The starting design is a nanobody (VHH) directed at arsenate reductase from a Chitinophagaceae bacterium.

Target sequence: MTKKNKVDFSFHDYKLEGISEKKLVHWCDQLGWETIFNKRSTTWRELGEAEQNKAVNQSAAIKLMMANNSIIKRPVIEIENRLLVGYNEDEIKRAIK

Starting nanobody: QVQLVESGGGLVQPGGRLRLSCAASGFTFSKALMQWYRQSPGTERELVAAIVPGIDITDYGDSVKGRFTISRDNAKTTVYLEMNSLKPEDTATYYCSARYGSDLYWGRGTQVTVSS

Computed backbone of the complex, before any changes:
Amino acid sequence: MTKKNKVDFSFHDYKLEGISEKKLVHWCDQLGWETIFNKRSTTWRELGEAEQNKAVNQSAAIKLMMANNSIIKRPVIEIENRLLVGYNEDEIKRAIK
Amino acid sequence: QVQLVESGGGLVQPGGRLRLSCAASGFTFSKALMQWYRQSPGTERELVAAIVPGIDITDYGDSVKGRFTISRDNAKTTVYLEMNSLKPEDTATYYCSARYGSDLYWGRGTQVTVSS
């Protein structure tokens, strides 16, 4: 295995880049969809009860997050073998050292 | 082609100041983890400072905390290291590094010498 096959650092700016469903599935497989899903977002809170009730498993959560990218927690940082989701200063500082 | 070009090194007396710059090109600078490392002869390269893209998080090695400040200017694609209260122990080659995607990039380094 060569050095260029390792994920060294990615900061995901999906508002500018968009996000692929494949990537979102990968993140949910690693951490669970609940860890990635932002129930504190304004978008989520404004969806209404019928749409909110759809968020019961990973497949449904991914569809909601693909349709409404702000429901995905921010930031999403990949560093080496670690996936960091959401703002946690201490966790991020430990990962970049 | 990725380039990282450090400048601003030199000889300075103890207690002095220097400002290092690292001009970057060839990658999406605003999404890169930018770091400064240093190395003295006979030692391993050590992390001095890091600045996370997109959010206001920086971190520093214990020996430089409170004396050094890392910053970035995305419009100029440049990262800076402000070094204050310099000590002979800070004498080293200082390297700019960038982590972006699956790649780690290094500059050629700039020498900082702190001596009476």

Every structure and outcome here reflects how a predictive model sees the interface, and none comes from the bench. Numbering runs sequentially along each chain, and residues belong to the nanobody unless marked as the target's.

L33, A50, V52 and P53 cover a hydrophobic patch formed by target F9, F11 and I96, while I57 rests against target Y87, E89, I92 and K93. In CDR3, G101 hydrogen-bonds backbone to backbone with target D8 and F9. Salt bridges join K31 to target E17, D59 to target K97, and R99 to target D8 and E80.

## Mutant 1

With K31L in CDR1 and S102F in CDR3, the mutant scores above the starting design. Leucine gives up the salt bridge to target E17 and only brushes the surface. Phenylalanine settles against target N5, in a loop that serine merely grazed, and V52 gains contact with target F11. The added packing may outweigh the lost charge pair. Both changes carry forward.

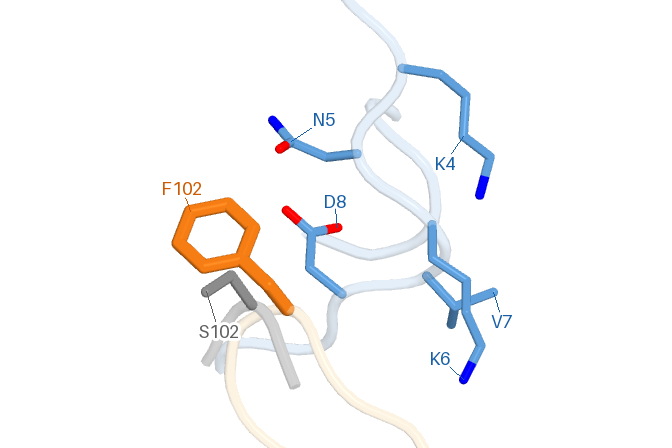
S102F beside target N5, K6 and V7, with the old side chain gray, the new one orange and target residues blue. These views use one predicted model apiece and draw its polar contacts as dashes; the discussion ignores those that don't recur across predictions.

## Mutant 2

A32V in CDR1 and A50R in CDR2 are together predicted to be severely damaging. The model cannot place this mutant reliably, so only the old contacts offer clues. The alanines sat just off target F9 and I96, respectively, where larger side chains, especially a charged one, may not fit.

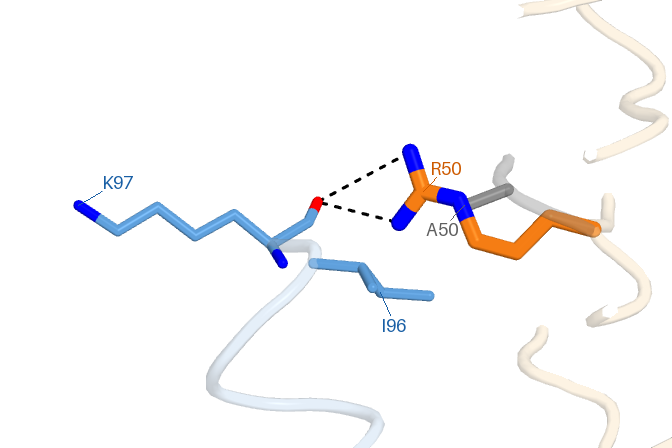
A50R near target I96 and K97.

## Mutant 3

The CDR3 changes R99S, G101D and L104R score far below the best design so far. No dependable pose emerges. Serine cannot reproduce the R99 salt bridge to target E80, and aspartate adds a side chain where glycine bonded to the backbone of target F9. L104 had no steady contact to lose.

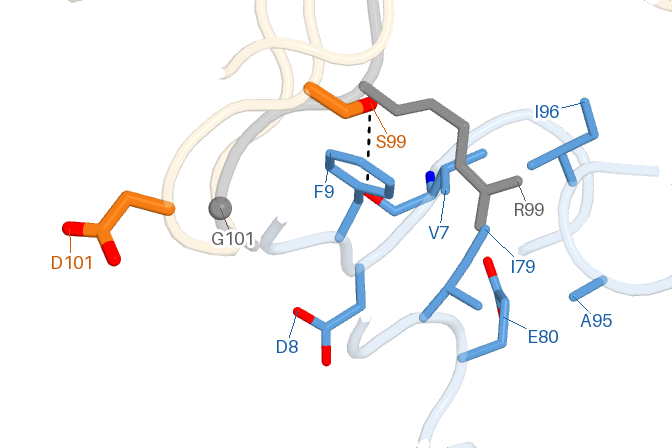
R99S and G101D with target D8, F9 and E80.

## Mutant 4

Combining L31A with P53G and D56G in CDR2 is expected to give a weaker binder. A31 gains a backbone hydrogen bond to target F11, but G53 loses proline's packing against target F9 and F11, and D59 slips off target K93. Position 56 has no steady contact either way. The glycines may also make CDR2 too flexible.

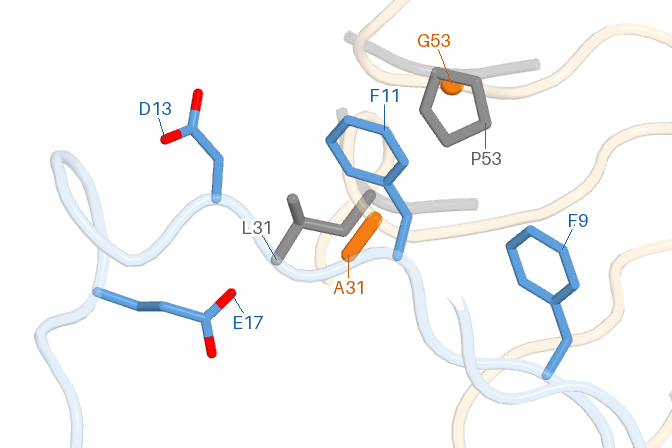
L31A and P53G near target F9, F11, D13 and E17.

## Mutant 5

G54K, I57F and G101S are predicted to be highly damaging as a set, leaving the binding mode uncertain. Phenylalanine may be too bulky for the place isoleucine held against the target helix around I92, and serine could disturb the backbone pairing with target F9.

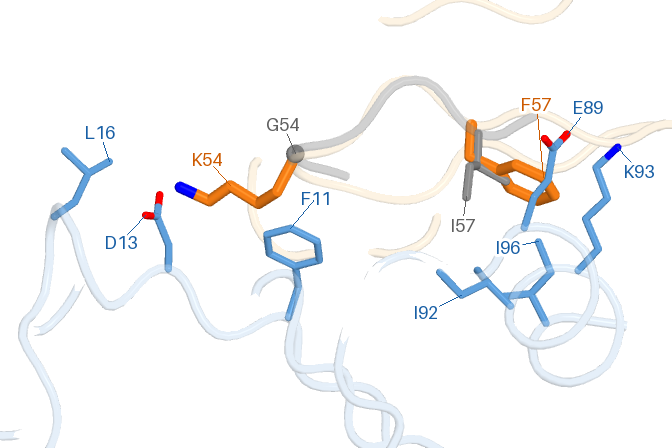
I57F and G54K, overlaid on the earlier design's pose, near target F11, D13, E89 and I92.

## Mutant 6

The mutant carrying Q35I, V52M and D59W scores far below the best design so far and finds no convincing placement. Isoleucine cannot make the Q35 hydrogen bond to the backbone of target I96, and tryptophan cannot form a salt bridge with target K97. Methionine might also crowd target F11 and I96.

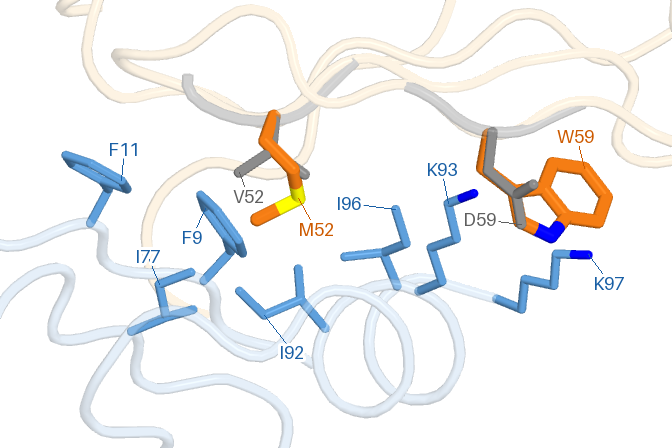
D59W and V52M, laid onto the earlier pose, with target F11, K93, I96 and K97.

## Mutant 7

A much weaker binder is expected from L31G, R99G and F102K. The new contacts are unclear, but the changes remove the arginine that paired with target E80 and the ring that lay against target N5. Either loss could matter.

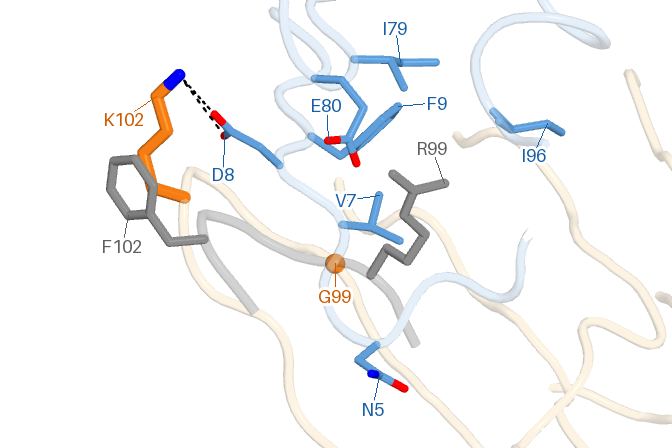
F102K and R99G near target N5, D8, F9 and E80.

## Mutant 8

Together, I57L, D59E and L104E are predicted to be advantageous. L57 still lies against target E89, I92 and K93, though it leaves target Y87. E59 preserves the salt bridge to target K97, and E104 just grazes target D8. These small shifts do not clearly explain the gain. All three changes join the best design so far.

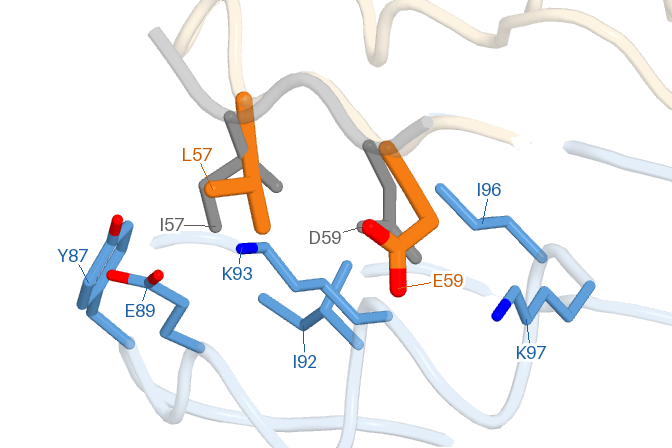
I57L and D59E against target Y87, E89, I92, K93 and K97.

## Mutant 9

Adding P53V, G54R and E104H gives a mutant that scores above the best design so far. Where glycine hardly reached the target, R54 lies along target F11 and forms a salt bridge with target D13. Arginine suits such a spot, having a hydrocarbon stem and a charged tip. L31 also gains packing with target F11, and E59 with target I96, while H104 remains peripheral.

These gains appear to outweigh the costs: V53 loses proline's contacts, I55 leaves target P75, and E59 loses its salt bridge to target K97. All three changes are kept.

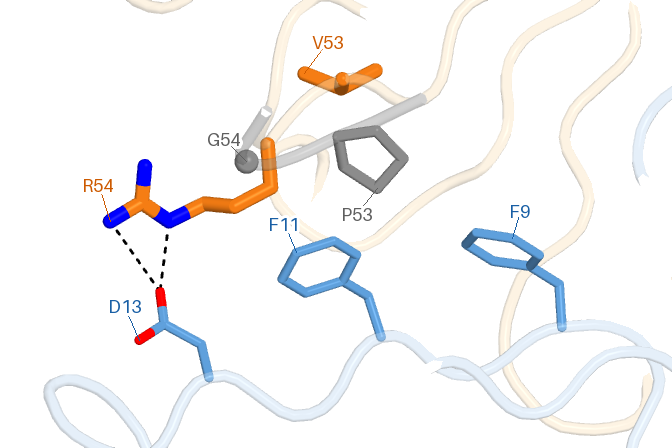
G54R and P53V beside target F9, F11 and D13.

## Mutant 10

The pair L31D and R99N is predicted to be very damaging, and no trustworthy pose results. Aspartate puts a charge where leucine touched the hydrophobic target residues F11 and L16. Asparagine, short and neutral, cannot replace the salt bridges to target D8 and E80.

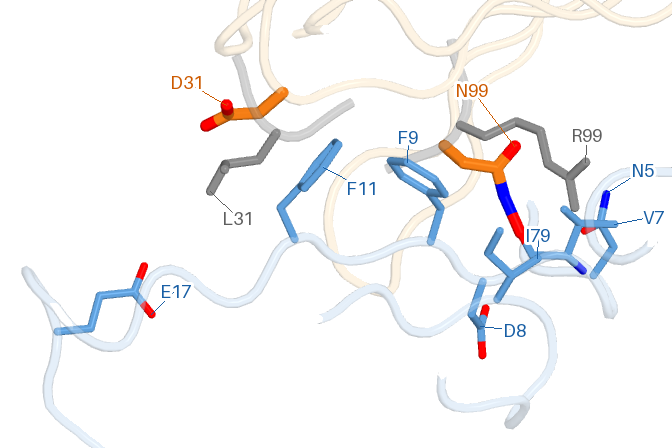
R99N and L31D with target D8, F11, E17 and I79.

## Mutant 11

S30Q, R54K and F102N are predicted to be tolerated, scoring about level with the best design so far. K54 retains the packing with target F11 and the salt bridge to target D13, suggesting that either long, positive side chain serves. Q30 makes no steady contact. N102 only skims the target loop that phenylalanine rested on, so the ring seems dispensable here. The changes are not carried forward.

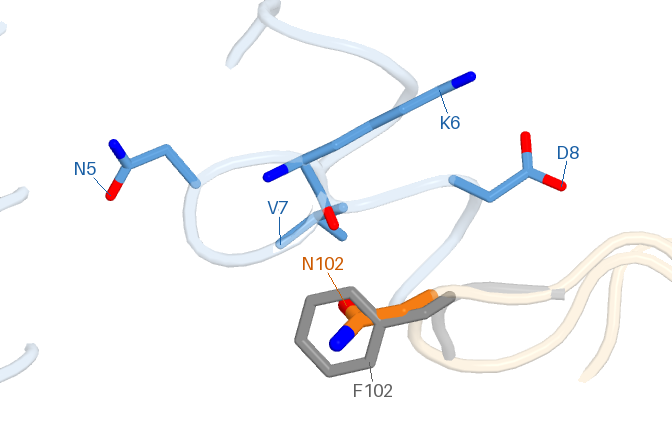
F102N beside target N5, K6, V7 and D8.

## Mutant 12

With Q35F, E59A and G101I, the nanobody is expected to be a far weaker binder. Its placement is unresolved. Phenylalanine cannot offer glutamine's hydrogen bond to target I96, alanine lacks glutamate's reach toward target K93 and K97, and branched isoleucine may obstruct the close backbone approach to target D8 and F9.

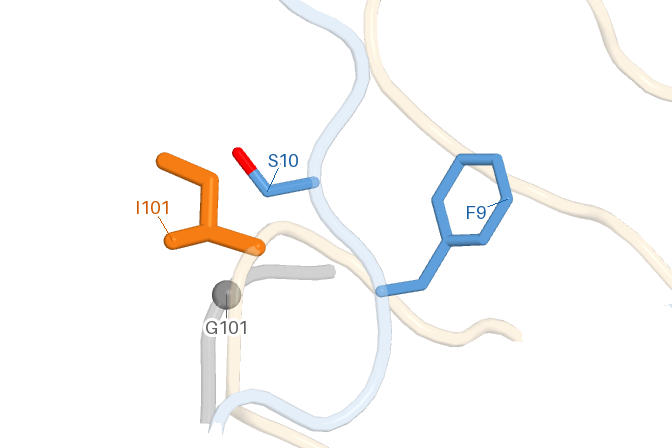
G101I, superimposed on the earlier pose, next to target F9 and S10.

## Mutant 13

I55V, L57G and D103N score far below the best design so far, without a reliable pose. D103 had little contact, so the likelier cause is the trimming of CDR2, where I55 touched target F11 and Y87 and L57 covered the target helix around I92.

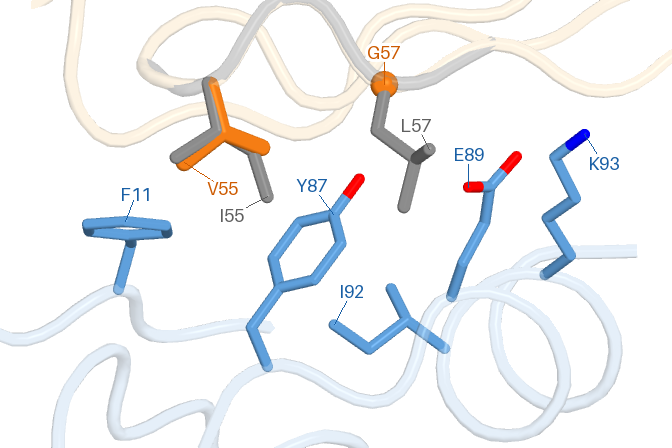
I55V and L57G, placed on the earlier pose, with target F11, Y87, I92 and K93.

## Mutant 14

Heavy damage is predicted for L33I, I55F and E59H. The model settles on no clear arrangement. All three original residues lay against the target's hydrophobic patch, so altered side-chain shapes may spoil the fit, though no single change can be blamed.

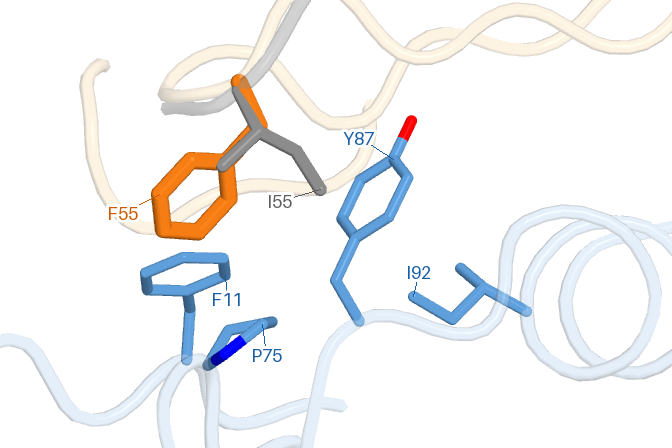
I55F, overlaid on the earlier pose, among target F11, P75, Y87 and I92.

## Mutant 15

L31A, L33V and F102L are expected to make a much weaker binder, whose pose is uncertain. Each change keeps a nonpolar side chain but shrinks it. The first two could leave target F9, F11, L16 and I96 poorly covered.

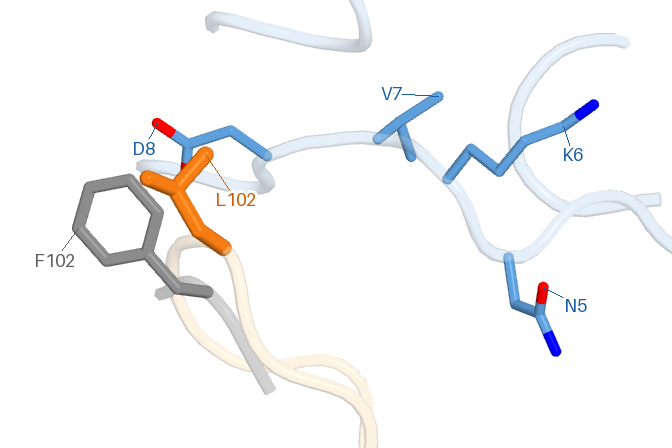
F102L near target N5, K6, V7 and D8.

## Mutant 16

The aromatic changes L31Y, R54F and I55F score far below the best design so far. Y31 touches target F11 and hydrogen-bonds to target D13, and F55 adds contact with target P75. However, F54 loses the salt bridge to target D13, and V52 loses target F11. Those losses, or crowding of the new rings around target F11, may explain why the new contacts do not pay off.

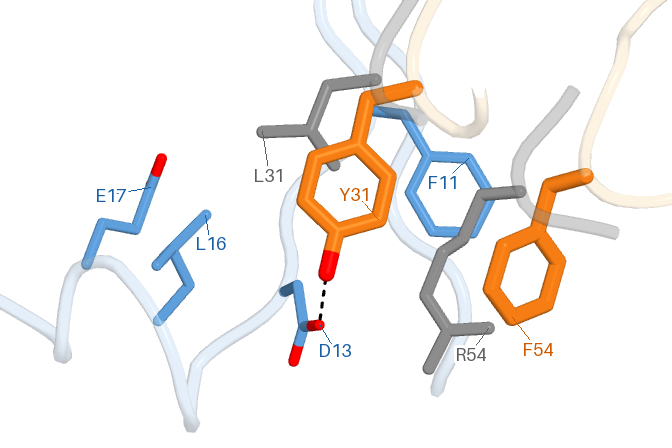
L31Y and R54F with target F11, D13, L16 and E17.

## Mutant 17

Introducing L31H and L57K is predicted to be strongly damaging, and the new contacts cannot be read with confidence. Both changes replace a packed leucine with a more polar side chain. Lysine might pair with target E89, but it would also sit near hydrophobic target I92 and positive target K93.

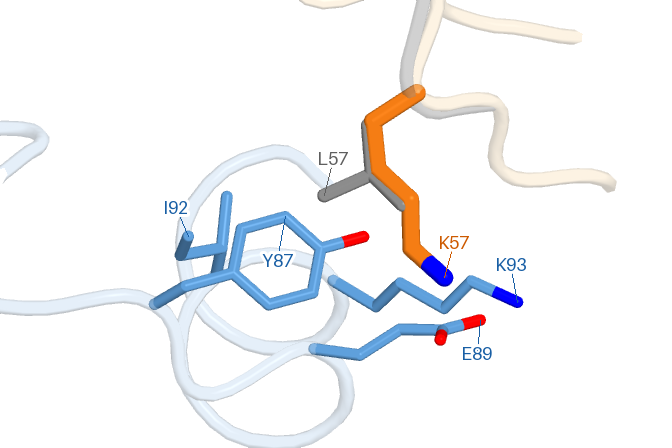
L57K, laid onto the earlier pose, beside target Y87, E89, I92 and K93.

## Mutant 18

The mutant with L31G, R99H and G101D scores far below the best design so far and has no well-defined pose. Glycine removes leucine's packing, histidine is a short and mostly neutral substitute for arginine, and aspartate may be repelled by target D8.

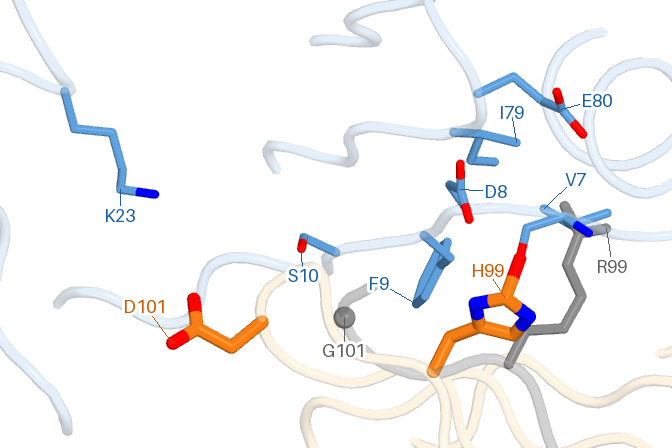
R99H and G101D near target D8, F9, I79 and E80.

## The final design

The best design overall is mutant 9, which carries K31L, P53V, G54R, I57L, D59E, S102F and L104H. It scores far above the start, and its interface is predicted with moderate confidence.

Final sequence: QVQLVESGGGLVQPGGRLRLSCAASGFTFSLALMQWYRQSPGTERELVAAIVVRIDLTEYGDSVKGRFTISRDNAKTTVYLEMNSLKPEDTATYYCSARYGFDHYWGRGTQVTVSS

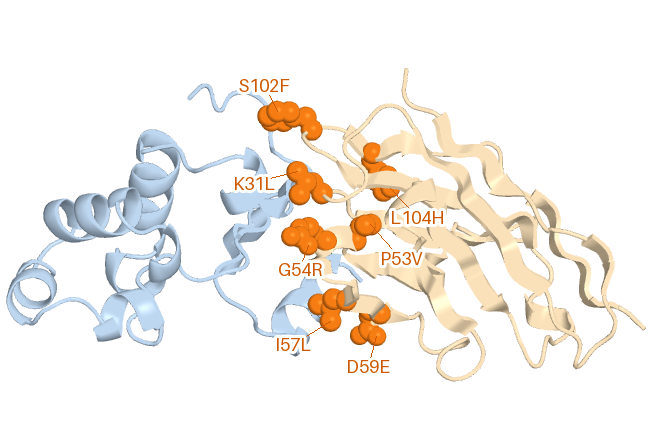
The final complex, with the target pale blue, the nanobody pale orange and side chains that differ from the start as orange spheres.

## What this target wants

Because changes always came in groups, preferences at single positions are inferences. The predictions favor a core of aliphatic side chains: L31, L33, A50, V52 and I55 over target F9, F11 and I96, and leucine or isoleucine at 57 against the target helix around I92.

Around that core, they favor arginine at 99 for target D8 and E80, arginine or lysine at 54 for target F11 and D13, glutamine at 35 for the backbone of target I96, and an acidic residue at 59 near target K93 and K97. Glycine at 101 allows backbone pairing with target D8 and F9, while positions 30, 102 and 104 appear more permissive.

The predictions argue against replacing R99 or G101, shrinking the core side chains, putting charge at 50 or 57, and crowding several aromatic rings around target F11.